The target was the SnoaL-like protein of Allonocardiopsis opalescens.

Target sequence: MMSEFNEAAVHTAVRGWYAALDRHDDVGAVLPYVVDEGFEMHMPEGVFYGRTGFLEWYERVVNTFFDEEHTVERVDVSFLGEETAKVAVRVNWQARVWEPPEPVSSWLGFDARQTWTVVWQDDSVRVRRYVIEGLEAMPGSAPL

Starting nanobody, numbered sequentially along the chain: EVQLVESGGGLVQAGGSLRLSCVASGIDIRGYLMAWYRQPPGNERDWVATIFYSNTNYADSVKGRFTVSRDNAKNTLYLQMNSLEPEDTATYYCWDFSNQIWGQGTLVTVSS

Structure prediction before any mutation:
Amino acid sequence: MMSEFNEAAVHTAVRGWYAALDRHDDVGAVLPYVVDEGFEMHMPEGVFYGRTGFLEWYERVVNTFFDEEHTVERVDVSFLGEETAKVAVRVNWQARVWEPPEPVSSWLGFDARQTWTVVWQDDSVRVRRYVIEGLEAMPGSAPL
Amino acid sequence: EVQLVESGGGLVQAGGSLRLSCVASGIDIRGYLMAWYRQPPGNERDWVATIFYSNTNYADSVKGRFTVSRDNAKNTLYLQMNSLEPEDTATYYCWDFSNQIWGQGTLVTVSS
Repeated sequence: MMSEFNEAAVHTAVRGWYAALDRHDDVGAVLPYVVDEGFEMHMPEGVFYGRTGFLEWYERVVNTFFDEEHTVERVDVSFLGEETAKVAVRVNWQARVWEPPEPVSSWLGFDARQTWTVVWQDDSVRVRRYVIEGLEAMPGSAPL
Repeated sequence: EVQLVESGGGLVQAGGSLRLSCVASGIDIRGYLMAWYRQPPGNERDWVATIFYSNTNYADSVKGRFTVSRDNAKNTLYLQMNSLEPEDTATYYCWDFSNQIWGQGTLVTVSS
């Protein structure tokens, strides 16, 4: 069985990415989902560049949010060539945050629209560009 | 309506310190992702620092020198800037992610 750059491989990478984020996997297990060079992450609060930017972003995520749950609702793949694709992702993101010493945590629920650029590298799908296009709060969500 | 008003900018010599303030109205900043950005003359706005709940993050260029904090009773966000360098010269903006609101900015000029 041979690995190929196709729609199934992209769907697997998208779902694997969110599953790793939900588990708060060690950063070494998450790094294989991104390119070695030229990574960009365009978040609502700014842009994070390269391996250093990714490591800082991930540390923020695991230290800020808990009980994370991503539910992938739609993945649309558009191939731009033999080794590059643009991916439109619709994902529901839920999490909790807590401000010590408050007696309870706050719930966050958002529907996110994202655009990824992925490449085929080392027989795997890797993210080169990760863009949050929009976040819409679910009813009852605390602010972000 | 949400408003953010920055103050505390001014002229300071390299190696000096300043504390910027951002007074918010229309929101309780306690639960909001708040950030400081800066725009050097003739350049794009660059992210400086973020605070959300008890978590703070900083751009590499300011780590160890700048501290973001808030006073929930005064509904005020602060940026303590130490060991200032001429490259820190910029207009500093307070930003509220949820409402996509910027303050008017406060100018910091660092002379050598």

All structures and effects on binding described here were computed, and none was measured experimentally.

In round 1, introducing Y32→Q, N55→G and F97→M into the binder greatly weakened predicted binding. In the parent sequence, Y32 had rested on target P143, N55 had hydrogen-bonded to target T64, and F97 in CDR3 had lain against target P44, L135 and L144. The variant could not be placed reliably, and no single mutation could be blamed.

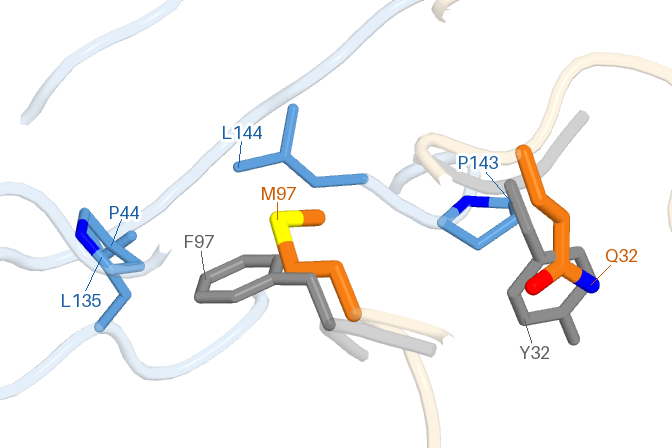
F97→M and Y32→Q overlaid on the parent pose near target P44, L135, P143 and L144, with old side chains gray, new ones orange and target residues blue. Throughout, dashed lines are the polar contacts of just the one model drawn; the text goes by what most predictions agree on, which may be fewer bonds.

With G31→L, N57→S and F97→H in place in round 2, modelled binding was far weaker than for the parent sequence. Binder G31 had grazed target P143 and N57 had leaned on target R60, but the new pose was uncertain. Polar histidine may have suited the hydrophobic patch around binder F97 poorly.

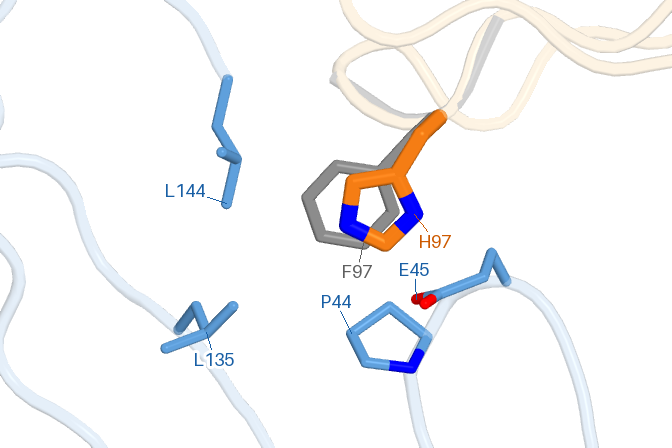
F97→H overlaid on the parent pose near target P44, E45, L135 and L144.

Round 3 considered Y32→H, which left predicted binding about the same and was not kept. Histidine lay on target P143 as tyrosine had, suggesting that either flat ring could cover the proline from this CDR1 position.

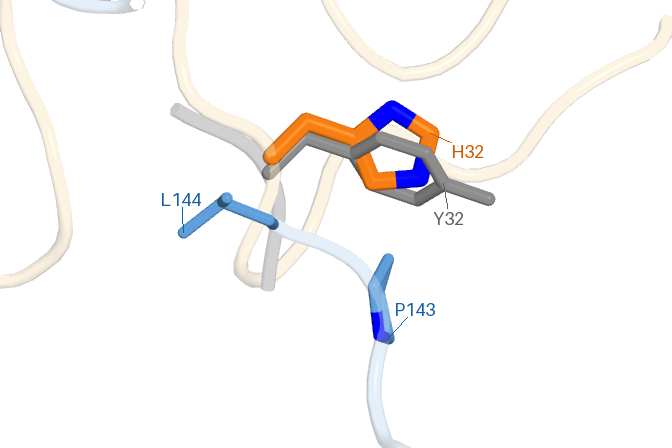
Y32→H beside target P143 and L144.

When S98→I was introduced in round 4, computed binding weakened sharply. The CDR3 serine had hydrogen-bonded to the backbone of target L144. Isoleucine removed the hydroxyl and added branched bulk, either of which may have mattered, but no dependable pose emerged.

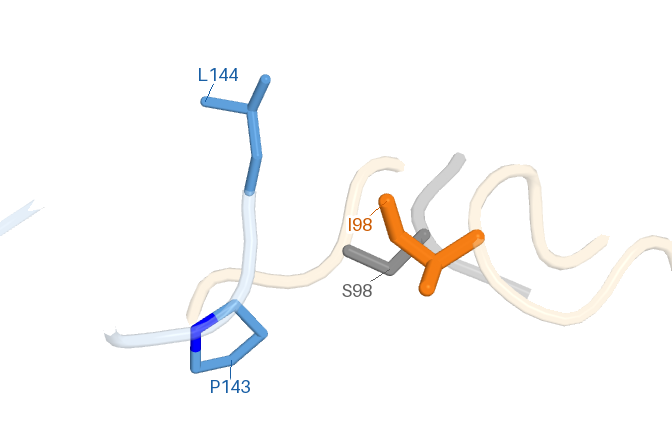
S98→I beside target P143 and L144.

With Y53→F in round 5, predicted binding was weaker than for the parent sequence. This CDR2 ring still met target V97 and E99 but no longer W98. Elsewhere, binder L33 reached target L144, while binder R70 lost its salt bridge to target E99. A polar tip at position 53 may have suited these partly acidic surroundings better.

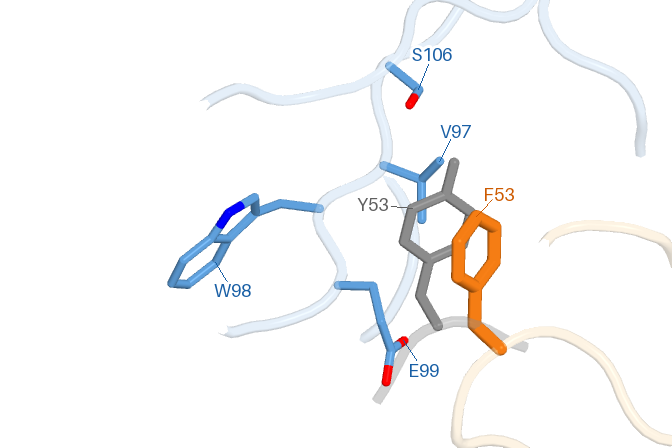
Y53→F among target V97, W98, E99 and S106.

Round 6 examined Y32→H, S54→R and F97→Y, which together made little difference to modelled binding and were set aside. H32 stayed on target P143, R54 met target P100, and Y97 kept target P44 and L144 but lost L135. Target E99 exchanged its salt bridge with binder R70 for a hydrogen bond with binder N72, so gains and losses may have cancelled.

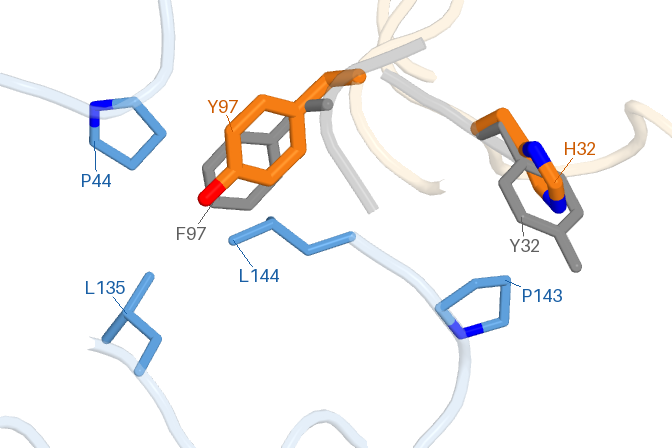
F97→Y and Y32→H near target P44, L135, P143 and L144.

Introducing Y32→M in round 7 weakened predicted binding. The tyrosine had covered target P143, whereas the methionine variant had no trustworthy pose. Given the tolerance for histidine, the proline seemed to favor a ring over a flexible chain.

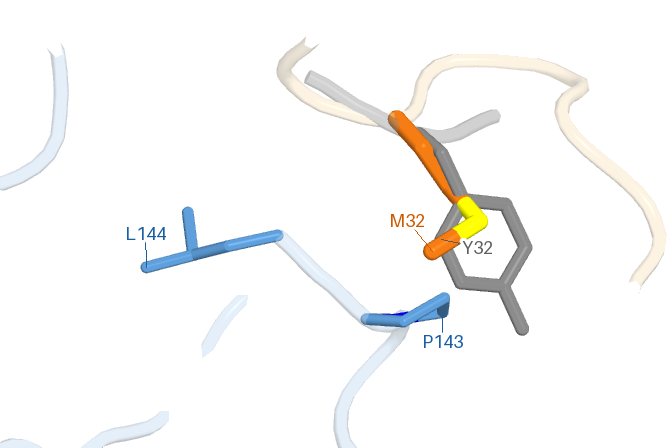
Y32→M beside target P143 and L144.

With S98→E in round 8, computed binding fell below that of the parent sequence. Glutamate preserved the hydrogen bond to the target L144 backbone and added contact with target P143, so the contacts did not explain the decline.

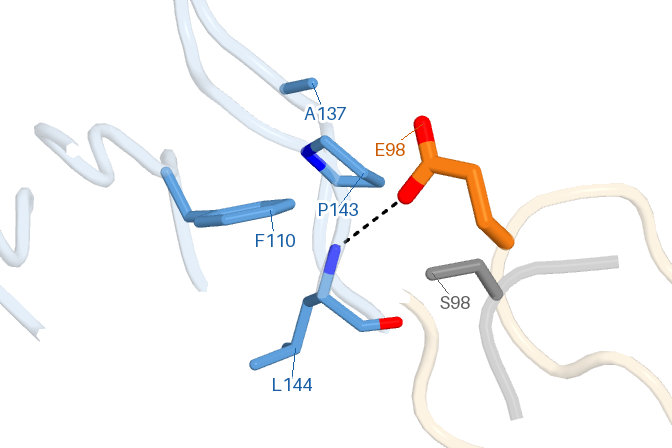
S98→E among target F110, A137, P143 and L144.

Round 9 considered G31→F, F52→Q and F97→I, which greatly worsened predicted binding and left the pose unresolved. Binder F52 had sat against target T64, F65 and L144, sharing that leucine with binder F97. Removing both rings plausibly disrupted a hydrophobic cluster, although the mutations were not separated.

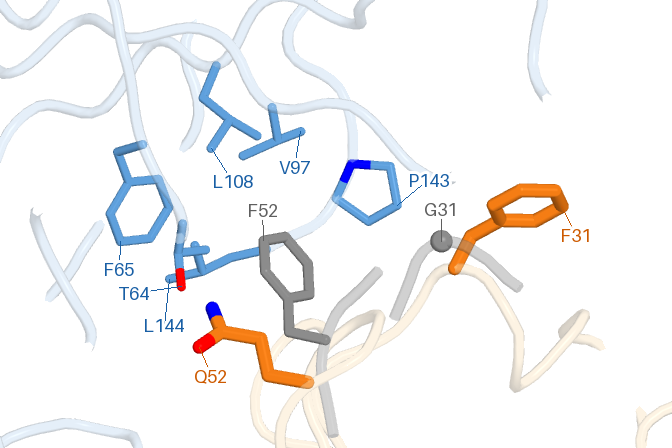
F52→Q and G31→F near target T64, F65, P143 and L144.

When Y53→D was introduced in round 10, modelled binding became much weaker. No credible placement was found. Aspartate removed the ring that had met target V97, W98 and E99, and its charge may have been repelled by target E99 and E102.

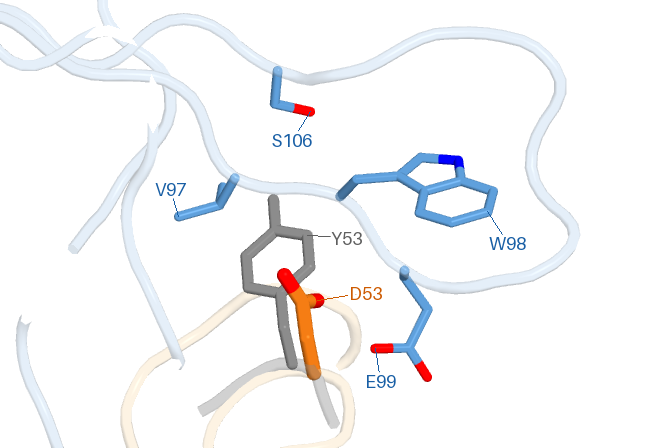
Y53→D overlaid on the parent pose near target V97, W98, E99 and S106.

With N55→S in round 11, predicted binding was stronger, and the variant became the parent sequence. The CDR2 asparagine had hydrogen-bonded to target T64, whereas serine only brushed target R60 and T64. That bond appeared dispensable, but the contacts did not account for the gain.

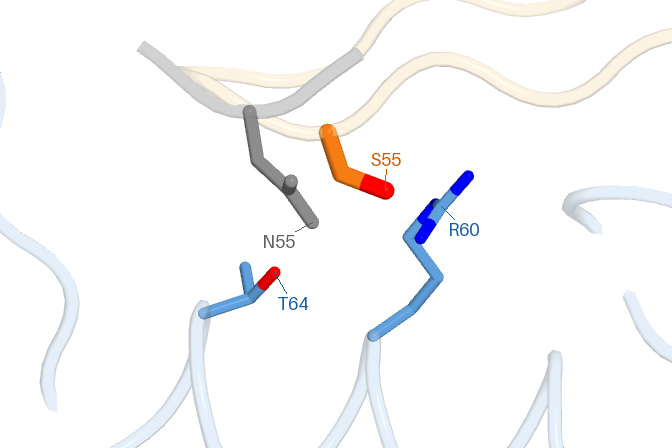
N55→S beside target R60 and T64.

Round 12 examined G31→N, Y53→L and S98→L, which severely reduced computed binding. The new contacts could not be assigned. Leucine offered neither a polar group near target E99 at position 53 nor a hydroxyl for the target L144 backbone at position 98, though the individual effects remained unknown.

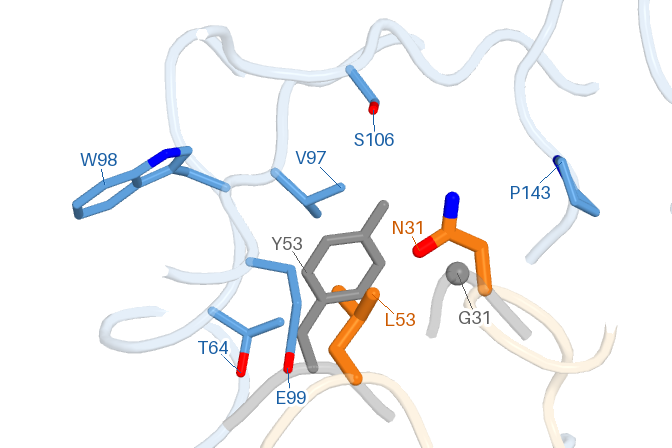
Y53→L and G31→N near target V97, W98, E99 and P143.

Introducing Y53→R in round 13 improved predicted binding, and the mutation was carried forward. Arginine kept contact with target V97 and E99, gave up W98, and formed a salt bridge to target E102 in place of binder R30. Binder S54 also gained a hydrogen bond to target E99. A long, positive side chain probably complemented this acidic loop, consistent with the poorer results for phenylalanine and especially aspartate.

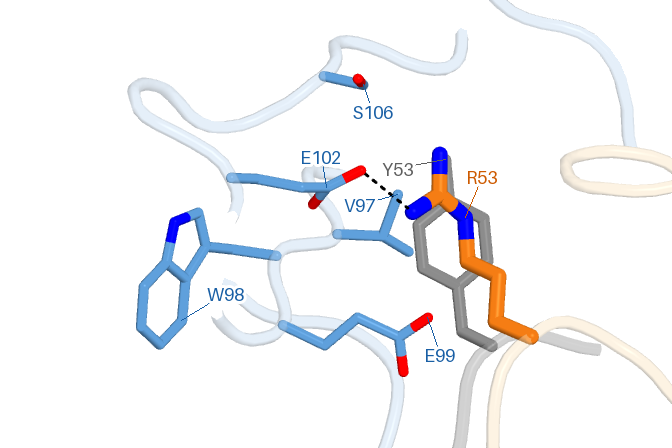
Y53→R among target V97, W98, E99 and E102.

With Y32→H in round 14, modelled binding was about the same as for the parent sequence, which was retained. Histidine again took over the contact with target P143, and binder W47 lost contact with target E45 at no evident cost.

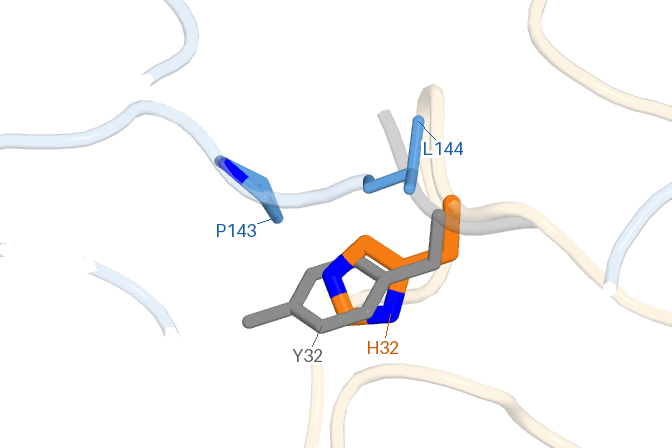
Y32→H next to target P143 and L144.

Round 15 considered G31→L, Y32→H and L33→M, which improved predicted binding and all entered the parent sequence. L31 only skimmed target P143, while H32 rested on it. M33 met target P44, E45 and L144 as leucine had, but the hydrogen bonds from binder positions 33 and 98 to the target L144 backbone disappeared. Because Y32→H alone had been neutral, the gain probably involved position 31 or 33, though the contacts did not show how.

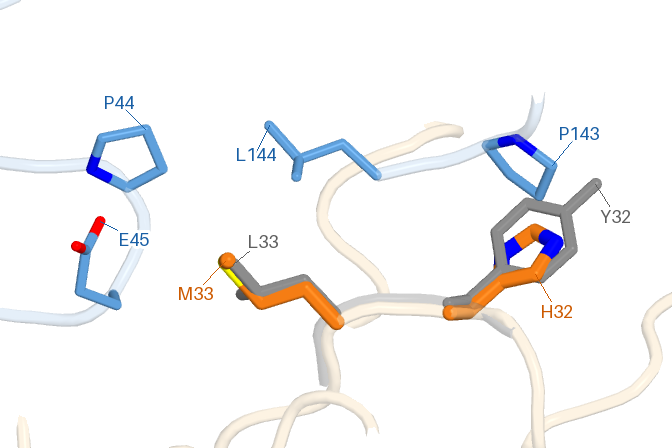
L33→M and Y32→H near target P44, E45, P143 and L144.

When S98→A was introduced in round 16, computed binding hardly changed, and serine was kept. Both residues made only glancing contact with target P143 and L144, and binder R53 lost its contact with target V97. With the serine's hydrogen bond already gone, small size seemed sufficient here.

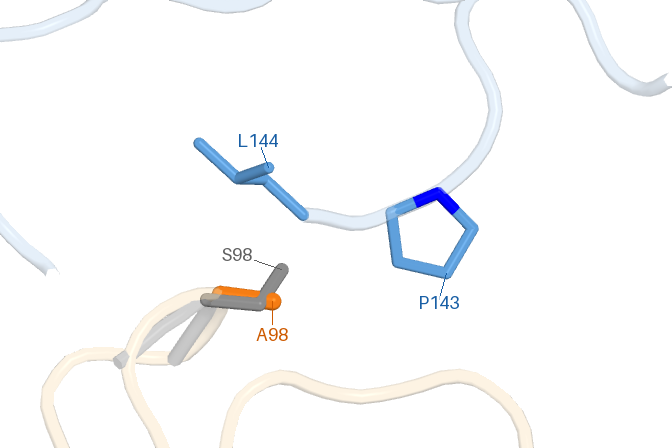
S98→A beside target P143 and L144.

With T50→V, S54→R and S98→Y in round 17, predicted binding was far weaker than for the parent sequence. V50 and R54 still touched target E45 and E99, respectively, but no longer hydrogen-bonded to them, and binder W47 parted from target E45 and V47. These losses apparently outweighed new contacts from Y98 to target F110, A137 and P143, and from binder N57 to target E45 and R60.

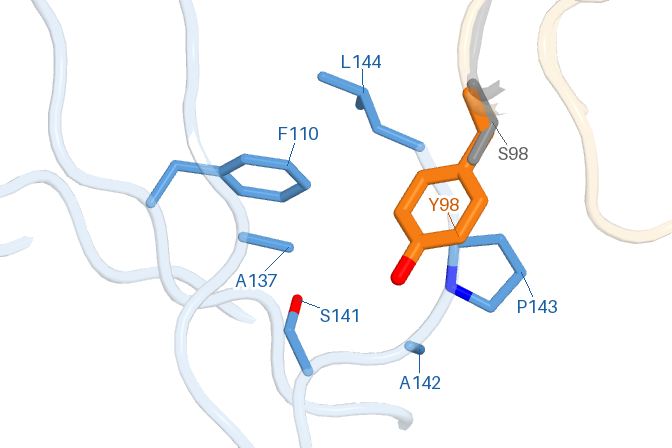
S98→Y among target F110, A137, P143 and L144.

Round 18 examined I29→V, S54→R and F97→Y, which worsened modelled binding. Position 29 made no lasting contact in either form, and Y97 retained target P44, L135 and L144. R54 lost the serine's hydrogen bonds to target E99, and binder R53 left target V97. The lost bonds were a plausible but unproven cause, since S54→R had been tolerated in the round 6 combination, before they formed.

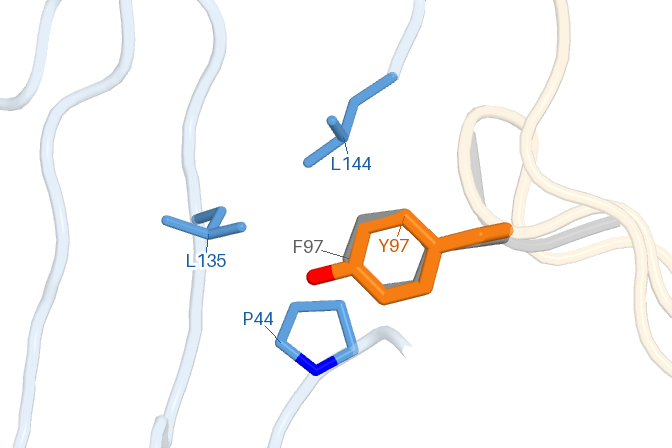
F97→Y against target P44, L135 and L144.

The best design came from round 15. It carried G31→L, Y32→H, L33→M, Y53→R and N55→S, and was predicted to bind far better than the starting nanobody.

Final sequence: EVQLVESGGGLVQAGGSLRLSCVASGIDIRLHMMAWYRQPPGNERDWVATIFRSSTNYADSVKGRFTVSRDNAKNTLYLQMNSLEPEDTATYYCWDFSNQIWGQGTLVTVSS

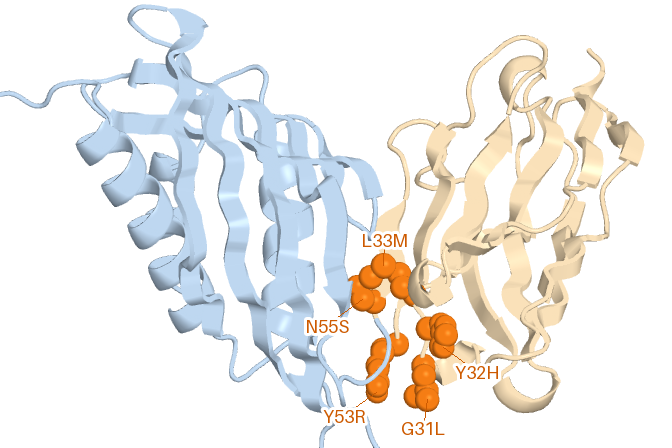
The final complex, with the target pale blue, the binder pale orange and side chains that differ from the start as orange spheres.

Overall, the predictions favored a hydrophobic cluster around target L144. Binder F52 also reached target T64 and F65, binder F97 reached target P44 and L135, and binder M33 reached target P44 and E45. Beside this cluster, either tyrosine or histidine at binder position 32 suited target P143. The target's acidic E99 and E102 were best matched by arginine at binder position 53, with a hydrogen-bonding serine at 54. Serine was preferred to asparagine at 55, and serine or alanine served at 98. Binder T50 hydrogen-bonded to the target E45 backbone, while binder R30 and K63 formed salt bridges with target E102 and E56, respectively, in the final model.

The predictions disfavored aspartate or phenylalanine at binder position 53, methionine at 32, and larger side chains at 98. On the weaker evidence of combined mutations, they also argued against removing the six-membered rings at 52 and 97 or the hydrogen bonds at 50 and 54.